# Reading a nanobody interface on 5-hydroxyisourate hydrolase

A glutamate on one strand of the target reached into the starting nanobody, where two serines and a phenylalanine met it. The target was 5-hydroxyisourate hydrolase from Actinocorallia, possibly a single domain of that protein, and the binder was a 125-residue VHH.

Target sequence: MSITIKVVDTVQGRPARDIPARLDAYDGTTWGPVGEDVTDAAGRIAFDAPGDGPFRARLGVGQYFRSAFPEVQVIFDPAAGRSLHVHIAPHAYSAAVVAE

Starting nanobody: QVQLQESGGGLVQPGGSLRLSCAASGFTFRILFMGWFRQAPGKEREFVAASSMFSGLTNYADSVKGRFTISTDNAKNTVYLQMNSLNSGDTAVYYCAATRSGKYGVVSPEQYAYWGQGTQVTVSS

The two are predicted to dock like this:
Amino acid sequence: MSITIKVVDTVQGRPARDIPARLDAYDGTTWGPVGEDVTDAAGRIAFDAPGDGPFRARLGVGQYFRSAFPEVQVIFDPAAGRSLHVHIAPHAYSAAVVAE
Amino acid sequence: QVQLQESGGGLVQPGGSLRLSCAASGFTFRILFMGWFRQAPGKEREFVAASSMFSGLTNYADSVKGRFTISTDNAKNTVYLQMNSLNSGDTAVYYCAATRSGKYGVVSPEQYAYWGQGTQVTVSS
Repeated sequence: MSITIKVVDTVQGRPARDIPARLDAYDGTTWGPVGEDVTDAAGRIAFDAPGDGPFRARLGVGQYFRSAFPEVQVIFDPAAGRSLHVHIAPHAYSAAVVAE
Repeated sequence: QVQLQESGGGLVQPGGSLRLSCAASGFTFRILFMGWFRQAPGKEREFVAASSMFSGLTNYADSVKGRFTISTDNAKNTVYLQMNSLNSGDTAVYYCAATRSGKYGVVSPEQYAYWGQGTQVTVSS
């Protein structure tokens, strides 16, 4: 299935580009890697992921801001939506799963 | 301005070991993958190993699996290749390579934007 991650820089009000991310899929016992990429100019990454999840997104936010969060990890169920929207600031973040 | 500098090559007997290092400098952007390719005389450059500088995920050519280990020092933008159980088929110039983006399993030379000058590894008969 297609899983999309979008990252927004809430301090500047624009897409956060060049953020590294890894997607993992749970196989019932352990987490296996699906892929790695960096966010594009629109702040997006797309993965072609096997199975029905859950998935774990690992975002290197500390590489974008000098942040309280070196990494942000979000575990989510793709039944609730296949698009993960993450808004970041140096000391805060929010994550929402969006049905698309 | 972007530079990759290899070190650690040399002459070694069959069954011996070497450790290669590659340090990256002059980058104003994030590097996602660093890796190693090799080229023997008269042959095409071939993939050896690569590592993510973010997650530490690794990929190896089948011909080196179990014998070579790639590792990283992300704070120094440095990648290492520990080469064990060397044989004459490992004789080549070893090149460090880097890219700012790429798909999982980055094995094609065309996916790497930055290259070192190479270091010679010779396994004596």

Numbering runs sequentially along each chain and follows no antibody scheme. All structures and binding outcomes here were estimated by computation, and none was measured.

That glutamate was Glu36, in a site built mostly from strands. In the binder's CDR2, Ser52 and Ser55 hydrogen-bonded to it, Phe54 lay on a patch around the target's Pro20 and Arg58, and Leu57 rested on Pro33. From CDR1, Arg30 met Pro20 and Gln63, Leu32 met Asp37, and Phe33 met Glu36. In CDR3, Arg100 formed a salt bridge with Asp18, and Tyr104 lay against Gly35. Each variant carried one mutation in the binder and was compared with the incumbent, the best design up to that point.

## 1. S55L

The S55L mutation was expected to hurt binding badly. Ser55 in CDR2 had hydrogen-bonded to the target's Glu36, and with leucine there the complex could not be modelled with confidence. Leucine has no hydroxyl to offer a carboxylate and takes up more room, so both the lost bond and crowding were plausible causes.

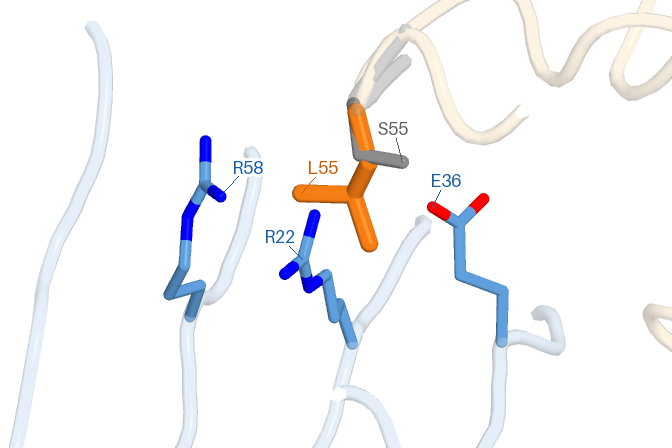
S55L laid onto the earlier pose, with the old side chain in gray, the new one in orange, and target residues Arg22, Glu36 and Arg58 in blue. Here and below, any dashes link polar atoms that lie close in one sampled model; the text follows the consensus of the predictions, so the two can differ.

## 2. R30N

R30N gave a predicted loss. In CDR1, Arg30 had packed against the target's Pro20 and Gln63 and hydrogen-bonded to the latter, whereas the asparagine variant had no reliable pose. Asparagine can form hydrogen bonds, but it is short and polar, and probably could not replace the packing of arginine's hydrocarbon stem.

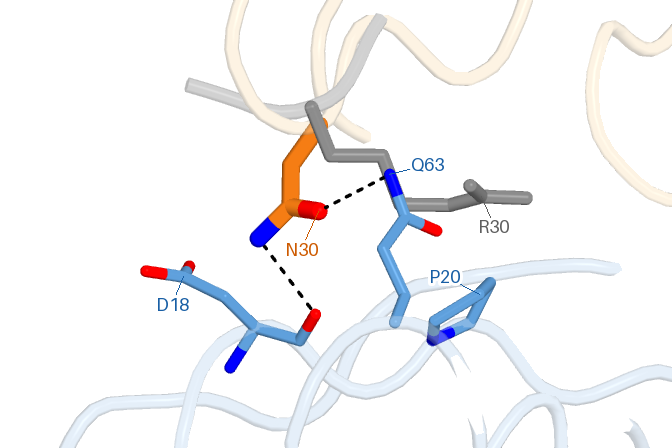
R30N beside the target's Asp18, Pro20 and Gln63.

## 3. S55P

With S55P, the nanobody was expected to be a much weaker binder. The serine hydroxyl that bonded to Glu36 was gone, and no convincing arrangement of the two proteins emerged. Proline donates no hydrogen bond and restricts the backbone, so it may also have distorted CDR2.

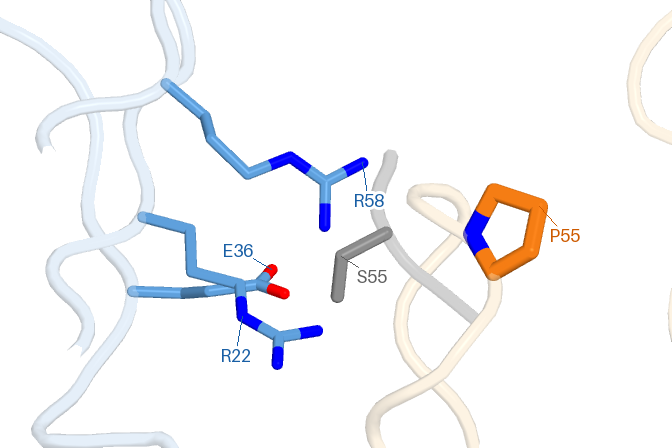
S55P laid onto the earlier pose, near the target's Arg22, Glu36 and Arg58.

## 4. S52N

S52N brought a large predicted loss. Ser52 was the other CDR2 serine bonded to Glu36, and replacing it left the binder's placement uncertain. An amide can donate to a carboxylate in principle, which suggested that the length and direction of the donor mattered as well as its polarity.

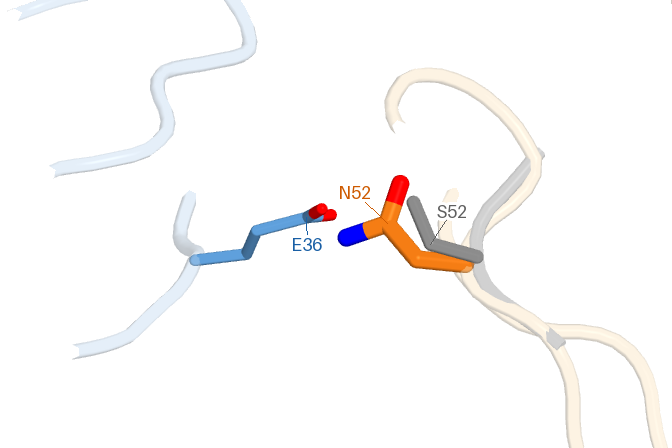
S52N laid onto the earlier pose, next to the target's Glu36.

## 5. S55D

S55D was expected to hurt severely. The hydrogen bond from Ser55 to Glu36 gave way to a model with no trustworthy pose. Aspartate is fairly small, but it replaces a donor with a negative charge, which the glutamate would probably repel despite the target arginines nearby.

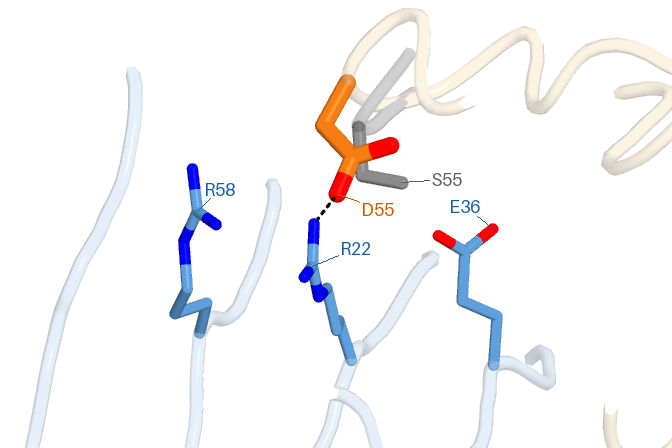
S55D with the target's Arg22, Glu36 and Arg58.

## 6. R30I

R30I was expected to help, and the variant became the incumbent. Ile30 kept the packing against the target's Pro20 and Gln63 while giving up arginine's hydrogen bond to Gln63, so that bond appeared dispensable. Taken with the asparagine result, this suggested that the position wanted nonpolar surface against the proline ring, which isoleucine supplies in a compact, less flexible form.

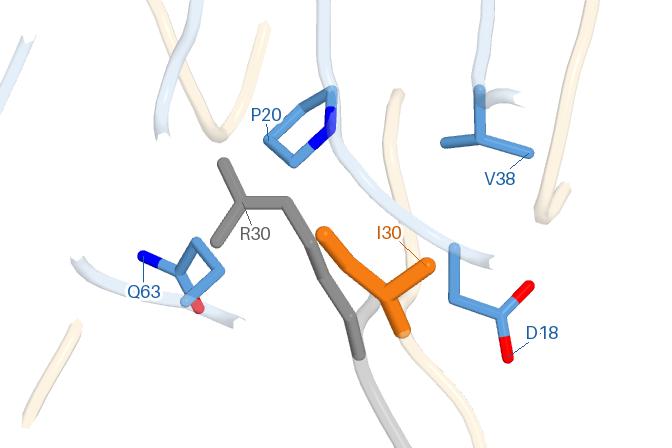
R30I among the target's Asp18, Pro20, Val38 and Gln63.

## 7. F54W

F54W left predicted binding about the same, so Phe54 stayed. The phenylalanine had covered the target's Pro20, Ala21, Arg58, Leu59 and Gly60. Tryptophan kept all of these and reached Glu36, Gln63 and Glu71, while the binder's Ser101 gained a hydrogen bond to Asp37. The patch seemed to accept a larger aromatic ring, but the contacts did not explain why the extra coverage brought no benefit.

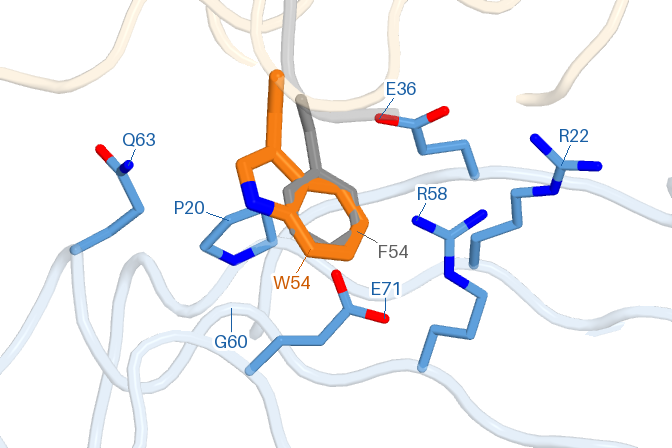
F54W with the target's Pro20, Arg22, Glu36, Arg58, Gly60, Gln63 and Glu71.

## 8. S52R

S52R was expected to make a far weaker binder. Where serine had hydrogen-bonded to Glu36, arginine yielded no dependable complex. Pairing a positive charge with a glutamate looks attractive, but the side chain needs room to reach a useful geometry. As with asparagine, the likely problem was a larger residue in a space suited to serine.

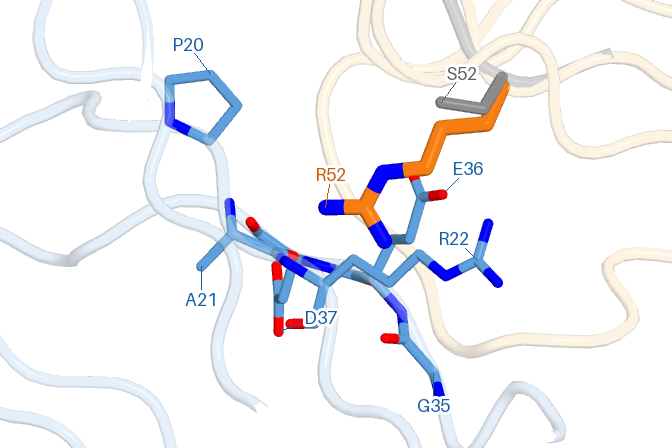
S52R laid onto the earlier pose, with the target's Pro20, Ala21, Arg22, Gly35, Glu36 and Asp37.

## 9. I30S

A predicted loss followed I30S, and isoleucine was retained. Ile30 had packed on the target's Pro20 and Gln63, but serine only grazed Gln63. The binder's Phe54 also lost contact with Leu59. Both short polar residues tried at position 30 had now fared poorly, supporting the inference that it needed enough hydrocarbon to cover Pro20.

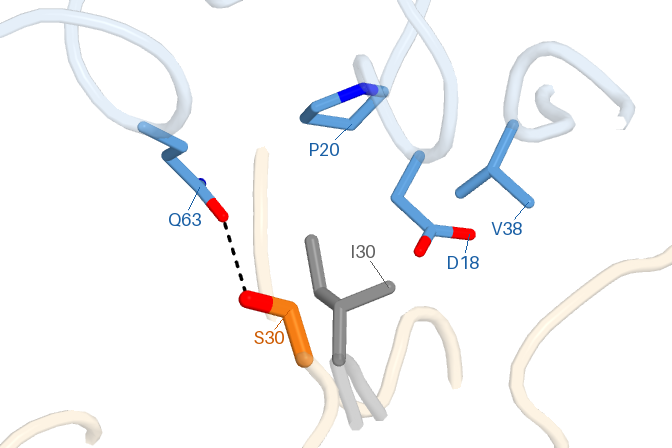
I30S beside the target's Asp18, Pro20, Val38 and Gln63.

## 10. S55K

S55K produced a large predicted loss. The serine's bond to Glu36 was removed, and the lysine variant could not be placed on the target with any certainty. Nonpolar, cyclic, acidic and basic replacements had all been heavily penalized here. The simplest reading was that Glu36 needed a small hydroxyl at just this distance, and that an opposite charge on a long chain was no substitute.

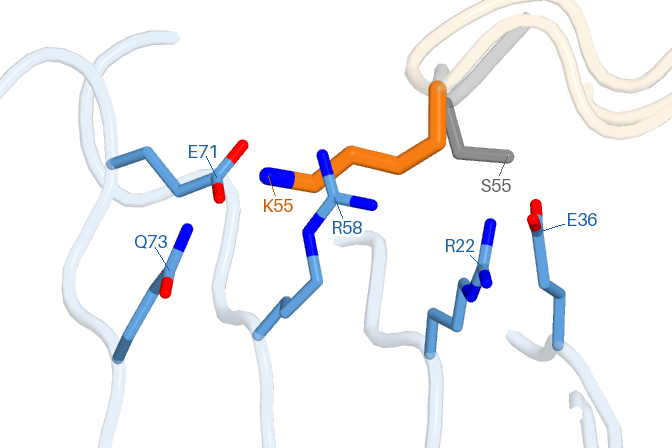
S55K laid onto the earlier pose, near the target's Arg22, Glu36, Arg58, Glu71 and Gln73.

## 11. G102P

G102P gave a predicted gain and joined Ile30 in the incumbent. This CDR3 position only brushed the target's Glu36 and Asp37, whether it held glycine or proline. The changes appeared elsewhere: the binder's Ile30 and Arg100 both gained packing on Val38, and Arg100 added a hydrogen bond to the backbone of Thr39. Glycine allows many backbone shapes and proline few, so the mutation may have held the loop in a form that seated other residues better.

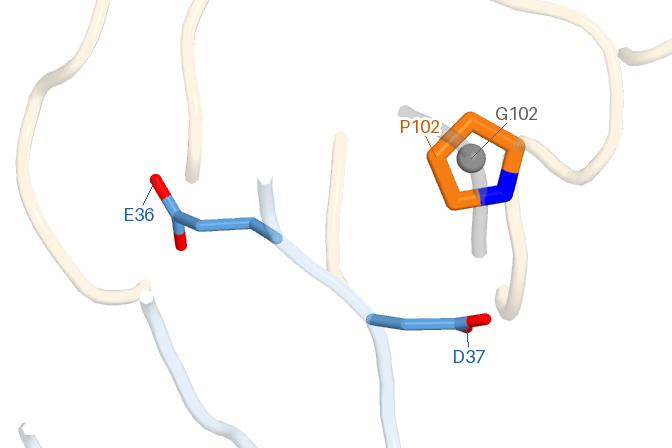
G102P next to the target's Glu36 and Asp37.

## 12. Y104Q

The Y104Q variant was expected to be a stronger binder and took over as incumbent. Tyr104 in CDR3, though it touched Gly35 in the starting design, had no stable target contact by this stage. Gln104 hydrogen-bonded to the backbone of the target's Val34 and Asp48 and packed against Phe47. Its amide can both donate and accept, which probably suited the exposed backbone groups of these strands. The binder's Phe54 lost its Leu59 contact, apparently an affordable cost.

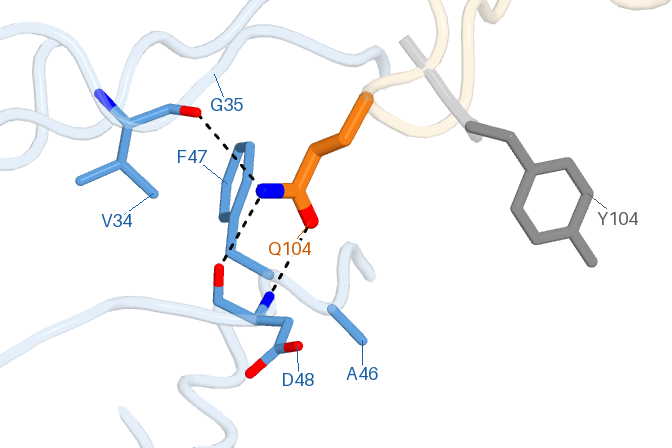
Y104Q, with the old binder laid onto the new pose, near the target's Val34, Gly35, Ala46, Phe47 and Asp48.

## 13. S101A

S101A was expected to hurt, and the serine was kept. In the incumbent, Ser101 of CDR3 hydrogen-bonded to the target's Asp37, whereas alanine made only glancing contact with Asp37 and Val38. The binder's Gln104 also lost its packing on Phe47 and its bond to the Asp48 backbone. Since alanine is serine without the hydroxyl, that group probably both engaged the aspartate and helped position the rest of the loop.

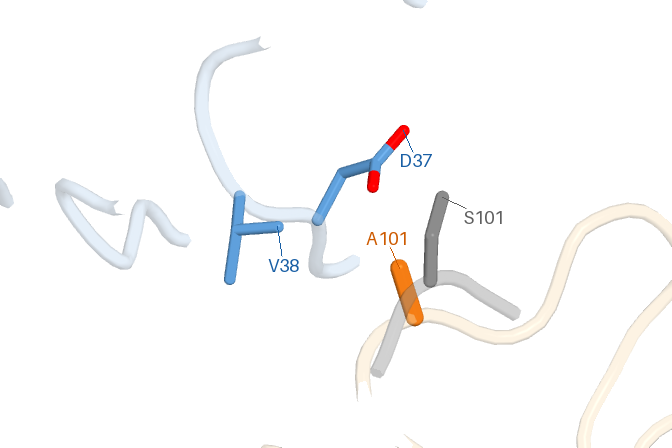
S101A beside the target's Asp37 and Val38.

## 14. F54L

For F54L, the predicted loss was large. Phe54 had been lying against the target's Pro20, Ala21, Arg58 and Gly60, and the leucine variant found no reliable binding position. Leucine is hydrophobic, but lacks the flat face shared by phenylalanine and tryptophan. Such a face probably fitted better over proline, glycine and the side chain of an arginine.

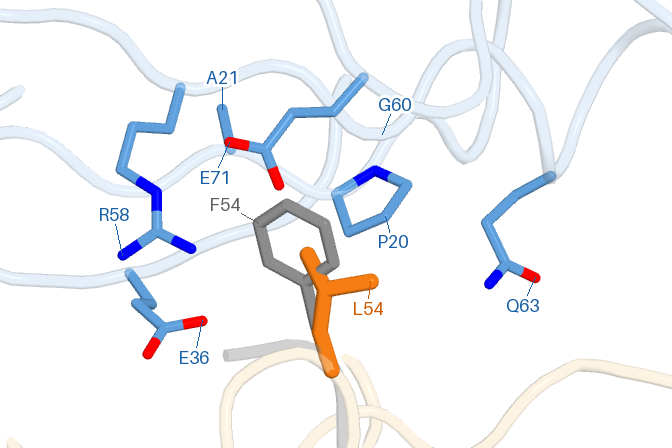
F54L laid onto the earlier pose, with the target's Pro20, Ala21, Glu36, Arg58, Gly60, Gln63 and Glu71.

## 15. A113L

A113L made no appreciable difference to predicted binding and was not carried forward. Neither alanine nor leucine at this CDR3 position kept a consistent contact with the target. The added hydrophobic bulk presumably had nothing on the target to pack against.

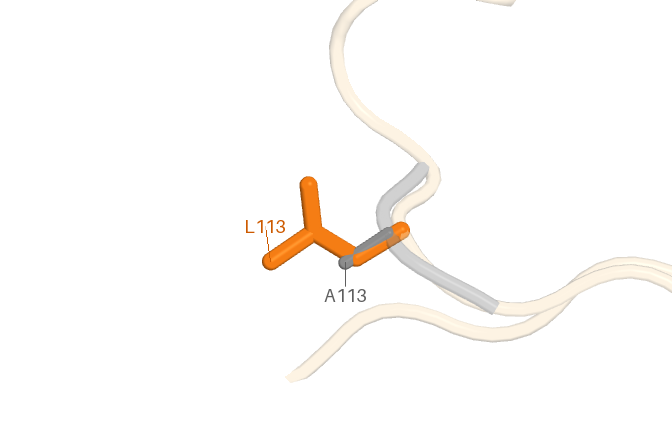
A113L, with no target residue close enough to be drawn.

## 16. F54V

F54V was expected to weaken binding greatly, leaving the incumbent unchanged. The ring that had covered the target's Pro20, Ala21, Arg58 and Gly60 became a short branched side chain, and the pose was no longer credible. With both aliphatic residues heavily penalized and tryptophan tolerated, the position appeared to need a broad aromatic surface.

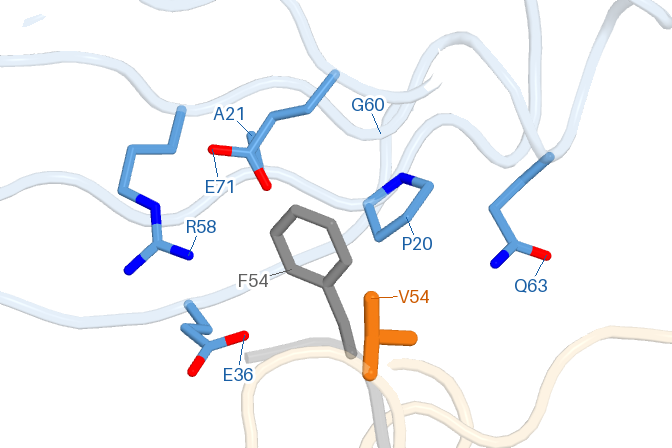
F54V laid onto the earlier pose, near the target's Pro20, Ala21, Glu36, Arg58, Gly60, Gln63 and Glu71.

## The final design and what the target wants

The best design carried R30I/G102P/Y104Q. It was expected to be a much stronger binder than the starting nanobody, although its modelled interface was only moderately confident.

Final nanobody: QVQLQESGGGLVQPGGSLRLSCAASGFTFIILFMGWFRQAPGKEREFVAASSMFSGLTNYADSVKGRFTISTDNAKNTVYLQMNSLNSGDTAVYYCAATRSPKQGVVSPEQYAYWGQGTQVTVSS

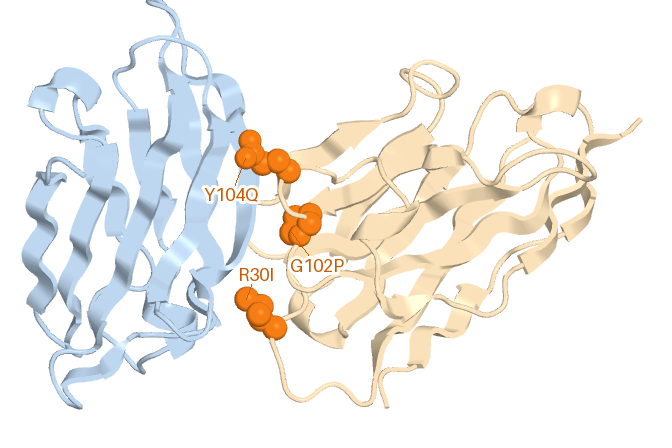
The whole final complex, with the target in pale blue, the binder in pale orange, and side chains that differ from the start as orange spheres.

The predictions favored small hydroxyl donors facing the target's acidic strand: Ser52 and Ser55 for Glu36, and Ser101 for Asp37. Beside these, they favored an aromatic ring at binder position 54, over Pro20, Ala21, Arg58 and Gly60, and a nonpolar side chain at position 30, where isoleucine finally packed on Asp18, Pro20 and Val38. In CDR3 they favored proline at 102, probably for loop shape, and glutamine at 104, bonded to the backbone of Val34 and Asp48.

The binder's Leu32, Phe33 and Leu57 added packing around Glu36. Its Arg100 kept the salt bridge to Asp18, although it also lay close to the like-charged Arg17. These four positions were never mutated, so their preferences remained untested.

The predictions argued against larger or charged replacements for the two CDR2 serines, even ones opposite in charge to Glu36. They also disfavored aliphatic residues at 54, short polar residues at 30, and removal of the hydroxyl at 101. Extra bulk at 54 or 113 earned nothing, and the predicted gains came from matching side-chain shape and chemistry to the local surface.